We begin with a 70-residue minibinder set against a helix-turn-helix protein from Actinomycetes, or possibly one domain of it.

The target: MPPSDIPLPGDDAGLFVSPVVVVSHTFPARPGSLPDAELFVREALEPMGLEPAEGGALYDAITAAILAAAGPDDGVFDVTVRIFPAGLEVEVLHGAGRRTIPPRVGDEPFAAWLTAVLSRQGLSQEAAARRIGVSVRTISRWLRGDTEPRLRDLRRVHAVFGRPPAG

The starting binder: RRRRRFKIRIIIRKRFDPDLDEEEIEERFREFERDIRRFARRLERRLGRRVRLRGPRLEEDGEFSFVLEL

Predicted complex (target, then binder):
């Protein structure tokens, strides 16, 4: 646990090993924001001295990410750049109006939740598969974290068992 | 400078209107997923190296995410 002061709002010591830079900016979700967002990312990454080929590929990927996030209509998108000693992370979030980003579901949080649900309700994998409408092998893969449910299956899981607790 | 060991991640998170019904969210999500997968494949060809796409993940509050690892 961090010290007893305010909870860590956007500083996750377990996820970042001494980040060098964290910058964030919010843009309107419209086509005119693309050049501004690209400039923001370029400026944030400039001190890293990326090779031109690496930089070009990265900006293409970021542009694709921004286009996908801006595909709906209005609202905003947040661009966050996090630089570490041996890596970088660019996050694009559409529809968020706040700088605080909810924790991502980790590699196995669905698997852990489903395991607990089945244990709590005393259900076999076969019974769970039947209620959800998937194969037993699919349940097994989810429980091991090998695959994650697609949206339709996830909604079926939630309809049968409810949603994970928030937070 | 050579950055071969340098890790790059791109995280894309999207929240659809919570008032949409399940069929409409599914349809918009398929379009979103298709666009991201297509761009990941194009980037892989242009870079000549693997681009790993992880996802989709459904977060609380109807938020979806993908992660591209370069």
């Amino acid at each position: 646990m961090p010290p007893s002061d305010i909870p860590l709002p956007g500083d996750d010591a377990g996820l970042f090993v001494s980040p060098v830079v964290v910058v964030s900016h919010t843009f309107p979700a419209r086509p005119g924001s693309l050049p501004d967002a690209e400039l923001f990312v370029r400026e944030a990454l400039e001190p890293m001295g990326l090779e031109p080929a690496e930089g070009g590929a990265l900006y293409d990927a970021i542009t694709a990410a921004i286009l996908a996030a801006a595909g709906p209509d209005d609202g905003v998108f947040d661009v966050t750049v996090r630089i570490f000693p041996a890596g970088l992370e660019v996050e694009v979030l559409h529809g968020a109006g706040r700088r605080t980003i909810p924790p991502r579901v980790g590699d196995e949080p669905f698997a852990a939740w489903l395991t607990a649900v089945l244990s709590r309700q005393g259900l076999s994998q076969e019974a769970a598969a039947r209620r959800i409408g998937v194969s037993v092998r699919t349940i097994s893969r989810w429980l091991r974290g090998d695959t994650e449910p697609r949206l339709r299956d996830l909604r079926r899981v939630h309809a049968v068992f409810g949603r994970p607790p928030a937070g | 400078r050579r950055r071969r060991r340098f890790k790059i991640r791109i995280i894309i998170r999207k929240r659809f209107d919570p008032d949409l019904d399940e069929e409409e969210i599914e349809e918009r999500f398929r379009e979103f997923e298709r666009d991201i997968r297509r761009f990941a494949r194009r980037l892989e060809r242009r870079l000549g190296r693997r681009v790993r796409l992880r996802g989709p993940r459904l977060e609380e509050d109807g938020e979806f995410s993908f992660v591209l690892e370069l």

Every structure and outcome here is a computed prediction, and none comes from an assay.

The binder's first strand, from K7 to R15, pairs backbone to backbone with the target's stretch from A86 to H94. Along it, binder R9 and R13 form salt bridges with target E89 and E91, and binder K14 hydrogen-bonds to the backbone of target A69, where a helix ends. The binder's own helix lays hydrophobic side chains over the target's A57, A61, A64 and A68. Each variant edits the best binder so far, which we call the working design.

## Variant 1: R5G and K14R

Grafting R5G and K14R onto the starting binder improves its predicted grip. Position 5, in a loop, only grazes the target either way. Where lysine reached the backbone of target A69, arginine also reaches A70, despite lying near the target's positive R155. Its broad guanidinium group may suit the exposed carbonyls at a helix end. The pose shifts too, so neither edit earns sole credit. We carry both forward.

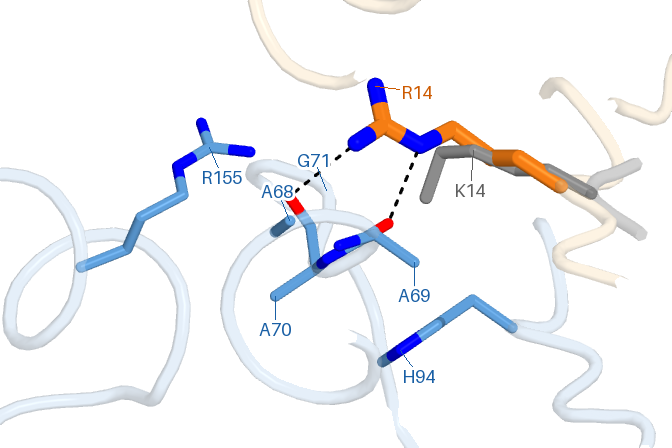
K14R near target A69, A70 and R155, with the old binder laid onto the new pose, the old side chain gray, the new one orange and target residues blue. Only one of the repeated predictions is pictured each time, with dashes for its possible hydrogen bonds; a bond that most other predictions lack is treated as absent in the text.

## Variant 2: R2K and R14D

With R2K and R14D, predicted affinity falls far below the working design's. Binder position 2 gives up only a glancing contact with target E54. Aspartate at 14 loses the hydrogen bonds to target A69 and A70, and the pose moves. Short, negative and unable to donate to carbonyls, it is the likelier cause. We keep neither edit.

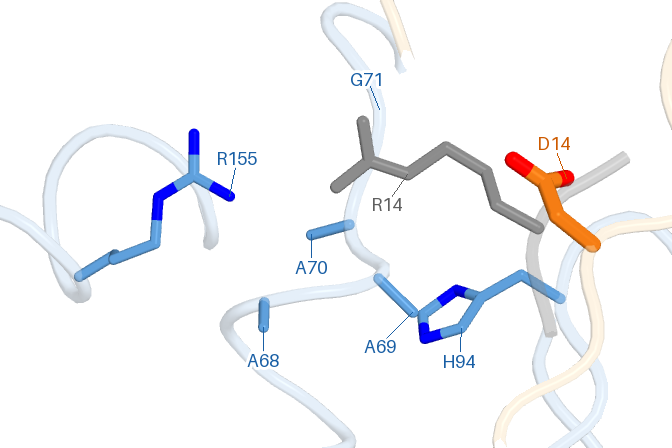
R14D beside target A69, A70 and H94.

## Variant 3: R1H and K7F

What R1H and K7F do to modelled binding is improve it. Histidine at the binder's tip just brushes target E51 and E54. Position 7 keeps its backbone pairing, while its side chain leaves target L15 and F16 for F84, A86, G87 and L88. That largely nonpolar patch plausibly suits a ring, though we cannot separate the edits. Both join the working design.

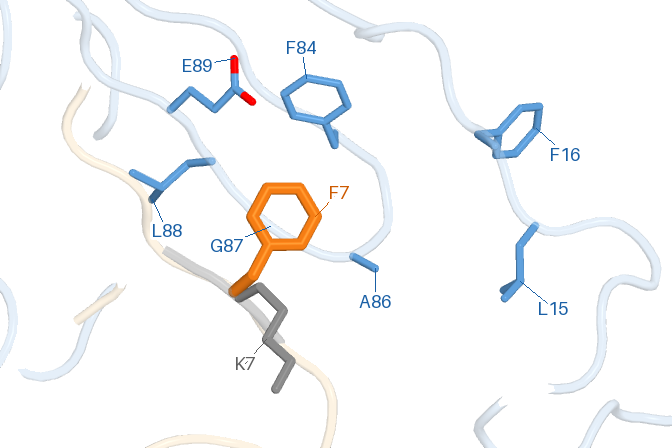
K7F among target F16, F84, A86 and L88.

## Variant 4: I11F and R14M

Adding I11F and R14M greatly loosens the predicted grip. Phenylalanine at 11 retains isoleucine's contacts with target E89 through V92. Methionine at 14 rests against target A69 but cannot supply arginine's hydrogen bonds, which may explain the loss. The pose shifts, and the binder's I12 and F39 lose some packing on the target helix. Both edits are dropped.

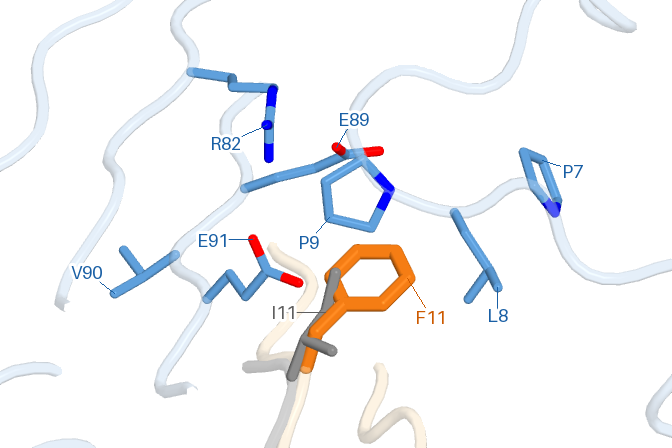
I11F beside target E89, V90 and E91.

## Variant 5: R9L and R13S

The affinity computed for R9L with R13S roughly equals the working design's. The salt bridges to target E89 and E91 disappear, but the backbone pairing holds. Leucine still lies against E89, and serine hydrogen-bonds to E91. These bridges seem dispensable, although new ones elsewhere, including binder R3 to target E54, may compensate. The working design stays.

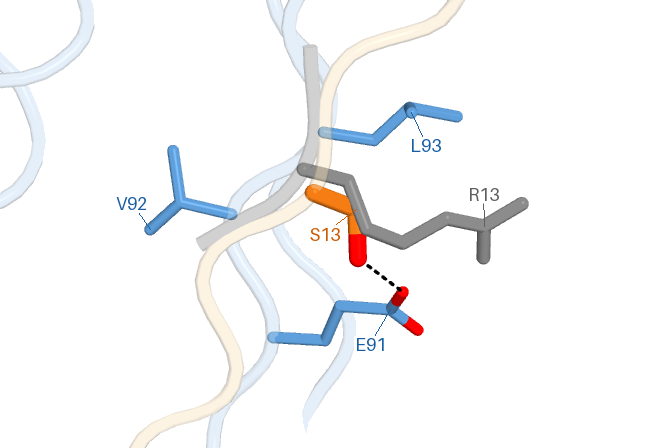
R13S beside target E91, V92 and L93.

## Variant 6: L53R

On its own, L53R improves predicted binding. Neither leucine nor arginine at this spot on the binder's second strand makes steady contact with the target. Elsewhere, binder L70 settles against target L58, while binder R15 loses a backbone bond to target A96. The contacts do not really explain the gain. We carry L53R forward.

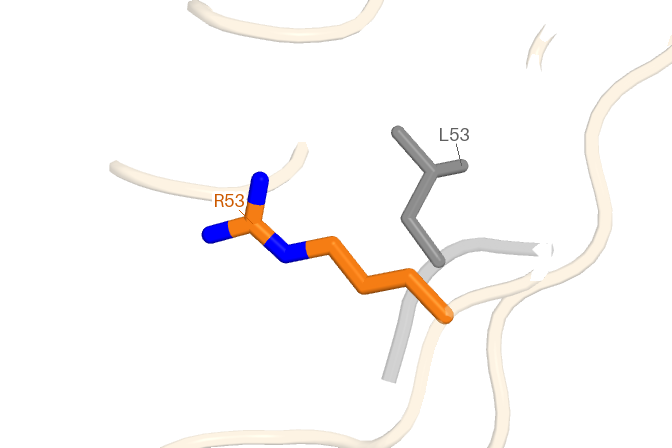
L53R, with no target residue close enough to draw.

## Variant 7: E31D and E63D

Grafting on E31D and E63D leaves the modelled grip about the same. Each shortens an acid while keeping its charge. In the binder's helix, position 31 still forms a salt bridge with target R152, and on its last strand, 63 still only skims target L93. Neither edit is kept.

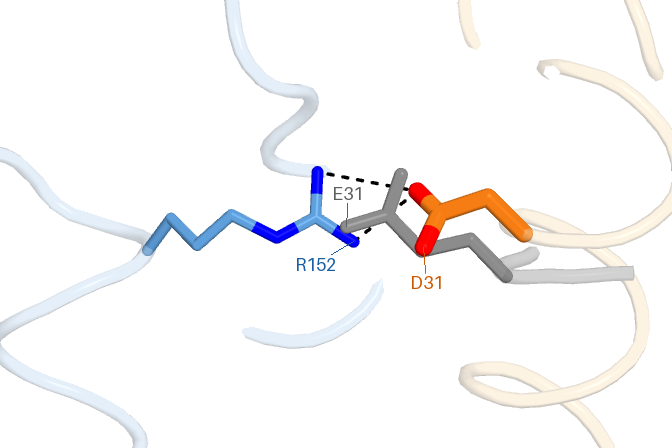
E31D beside target R152.

## Variant 8: R14W

The affinity predicted for R14W trails the working design's by a wide margin. In the working design, this arginine hydrogen-bonds to the backbone of target A68, A69 and A70. Tryptophan instead leans on target G71, P72 and H94. Because the edit stands alone, we can pin the loss on position 14, where ring packing apparently cannot replace those bonds. Arginine stays.

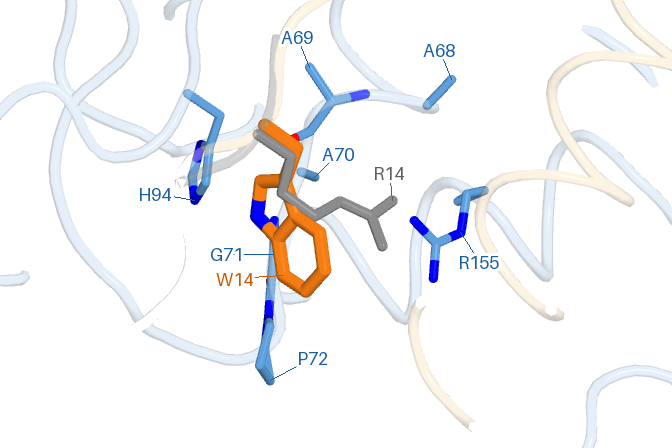
R14W near target A68 to P72 and H94.

## Variant 9: F7S and R54E

What F7S and R54E do to predicted binding is essentially nothing. Serine gives up the ring's packing around target F84 but preserves the backbone bonds to A86 and L88. Binder position 54 loses a faint contact with target D11, while binder D35 gains a salt bridge to target R152. So the ring at 7 looks optional, at least in this combination. We keep the working design.

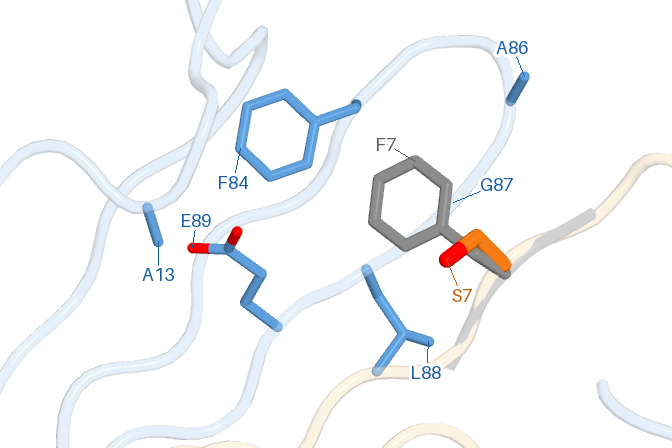
F7S beside target F84, A86 and L88.

## Variant 10: I12L and L47Q

Introducing I12L and L47Q leaves the computed grip much as it was. Leucine covers target A65 and A69 just as isoleucine does, so either shape seems to suit these small nonpolar residues. Position 47, on the binder's helix, hardly meets target A57 before or after. Neither edit goes forward.

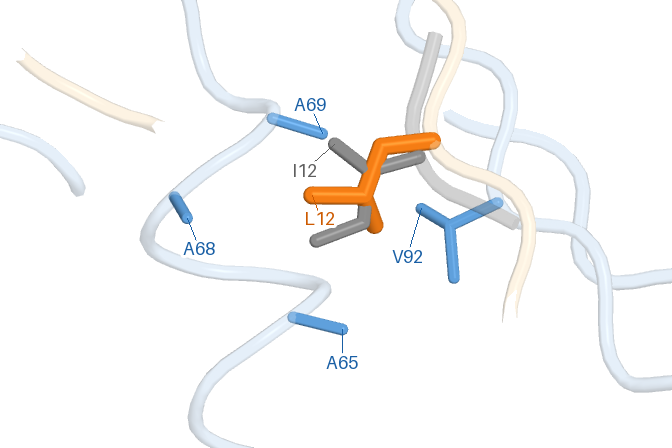
I12L against target A65 and A69.

## Variant 11: R14K and R42W

With R14K and R42W, expected affinity about matches the working design's. Lysine retains the backbone bond to target A69 and adds a hydrogen bond to H94. Tryptophan on the binder's helix packs against target D60, A61 and A64, where arginine made little contact, but the salt bridges to target R152 and R155 lapse. Lysine appears serviceable, though tryptophan could be masking a cost. The working design stands.

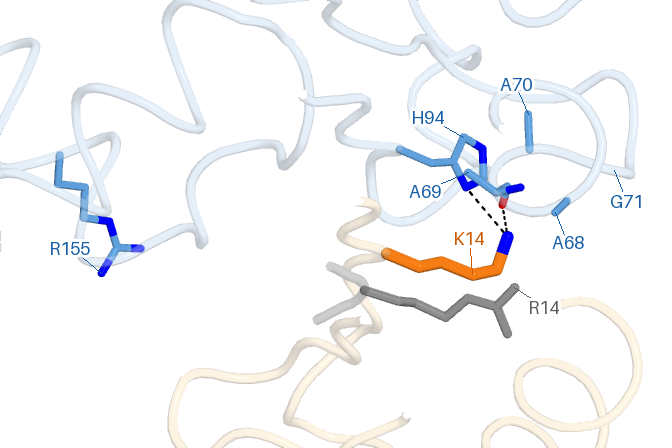
R14K near target A69, A70 and H94.

## Variant 12: R2Q and R46L

R2Q and R46L make little difference to modelled binding. Binder position 2 remains at the fringe, near target E54. Leucine at 46 still lies against target D60 but cannot form arginine's salt bridge, which suggests that this charge pair contributes little. We keep neither edit.

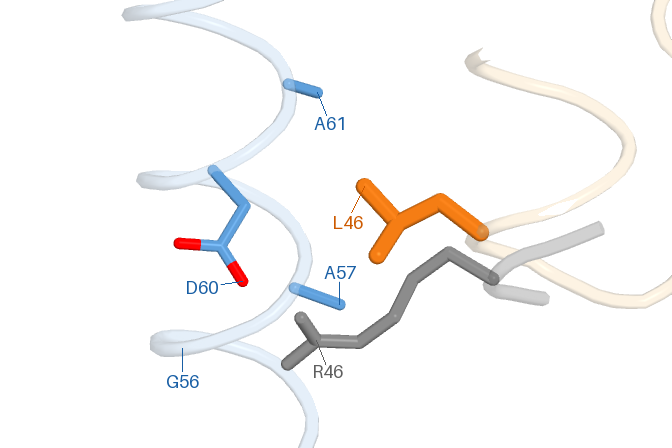
R46L beside target A57, D60 and A61.

## Variant 13: I10F and R42M

Grafting on I10F and R42M leaves the predicted grip essentially unchanged. Isoleucine touched target L58, whereas phenylalanine reaches A61, I62, A65 and V90, between the target's helix and strand. Methionine at 42 picks up target A64. Meanwhile, binder I8 loses its packing on target E54, L58 and L88, so gains and losses may cancel. Both edits are set aside.

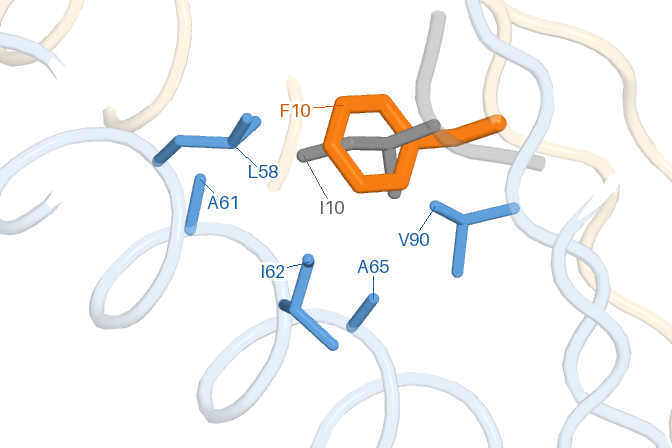
I10F among target L58, A61, I62, A65 and V90.

## Variant 14: H1Q and R9E

The affinity computed for H1Q with R9E falls far short of the working design's. Binder position 1 loses only a fleeting contact. Glutamate at 9 abandons both the salt bridge to target E89 and the backbone pairing with L88 and V90, bonding to target R82 in a shifted pose. Since leucine was tolerated here, repulsion from E89 is a likelier explanation than the missing bridge. Neither edit is kept.

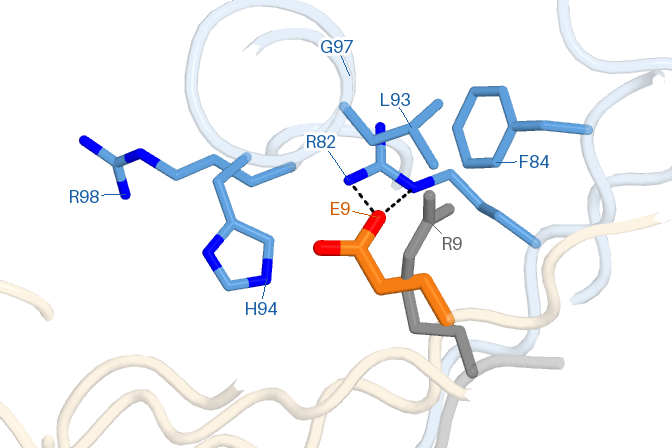
R9E near target R82 and F84, with the old binder laid onto the new pose.

## Variant 15: G5S and R13M

Together, G5S and R13M reduce predicted binding. Serine, like glycine, only brushes target A86. Methionine keeps the backbone pairing but loses the salt bridge to target E91, and the pose shifts. Serine at 13 was tolerated while still hydrogen-bonding to E91, so a polar partner may matter there. Losing glycine's flexibility at 5 could also contribute. The working design stays.

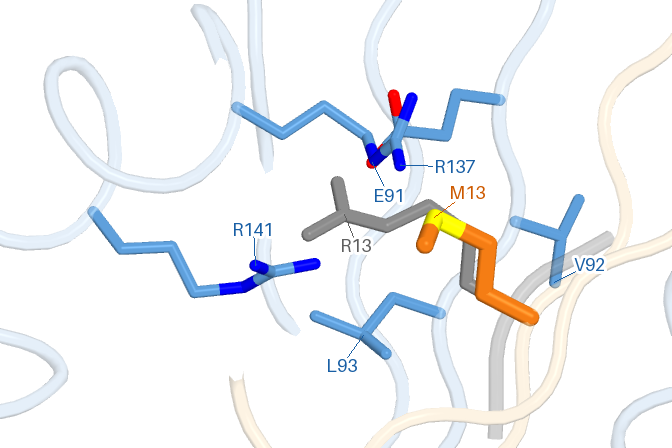
R13M near target E91, L93 and R137, with the old binder laid onto the new pose.

## Variant 16: R14Y and R28Y

Adding R14Y and R28Y loosens the modelled grip. Tyrosine at 28, on the binder's helix, rests on target P72, which arginine only grazed. Tyrosine at 14 packs against target G71 and H94 without the backbone bonds to A68 through A70. That echoes tryptophan and points to position 14 as the probable cause. We drop both.

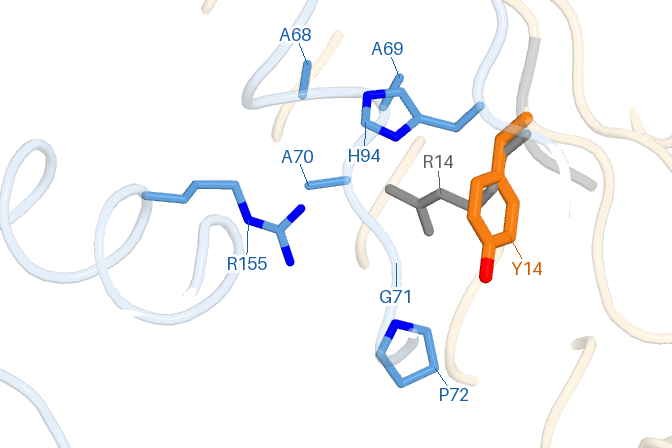
R14Y near target A68 to G71 and H94.

## Variant 17: I11R and E31W

Predicted affinity with I11R and E31W is about level with the working design's. Arginine at 11 keeps the strand pairing and adds salt bridges to target E89 and E91. Tryptophan at 31 exchanges a salt bridge with target R152 for packing against it. The changes may offset each other, or both may be minor. Neither is carried forward.

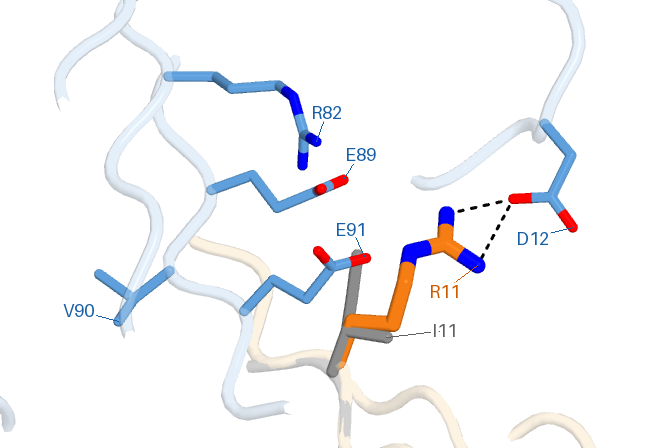
I11R beside target E89, V90 and E91.

## Variant 18: R14L and F39L

What R14L and F39L do to computed binding is weaken it. Leucine at 14 touches target A69 but offers its backbone no hydrogen bond. On the binder's helix, the smaller leucine at 39 keeps target A64 and reaches A61, while losing A65 and A68. Either edit could contribute, and neither is kept.

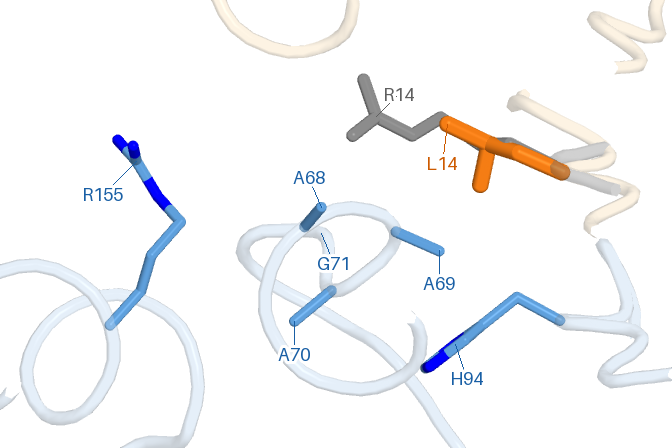
R14L near target A68, A69 and A70.

## What this target wants

The best design overall is the one from variant 6, carrying R1H, R5G, K7F, K14R and L53R. It is predicted to bind far better than the start, and its interface is modelled with confidence.

Its sequence: HRRRGFFIRIIIRRRFDPDLDEEEIEERFREFERDIRRFARRLERRLGRRVRRRGPRLEEDGEFSFVLEL

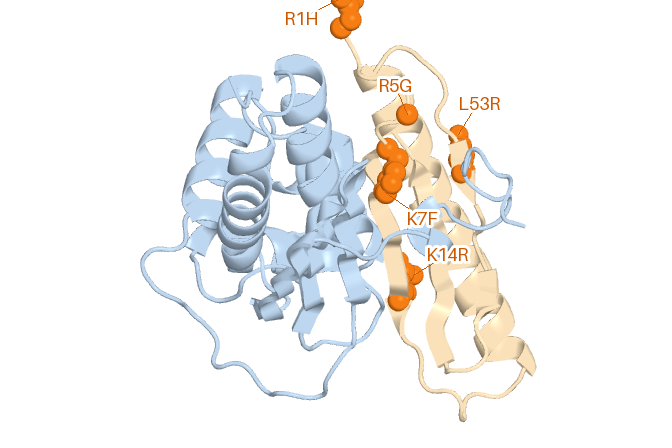
The final complex, with the target pale blue, the binder pale orange and side chains that differ from the start as orange spheres.

The predictions favor a binder strand, positions 7 to 15, that stays paired with the target from A86 to H94. At binder position 14 they favor a long, positive hydrogen-bond donor, arginine or perhaps lysine, directed at the backbone around target A69. Every variant with an acidic, aliphatic or aromatic replacement there fares worse.

Facing target E89 and E91, binder position 9 accepts arginine or leucine, but an acid is best avoided, and 13 seems to prefer a polar side chain. Hydrophobic residues at binder 6, 8, 10, 12, 39 and 43 cover target L88, L58 and the helix's alanines, although 6, 8 and 43 are never varied. Binder positions 7, 31, 42 and 46 look permissive, and variants that add packing or salt bridges at 10, 11 or 42 bring no clear predicted gain. Finally, the predictions favor arginine over leucine at binder 53, for reasons the interface does not reveal.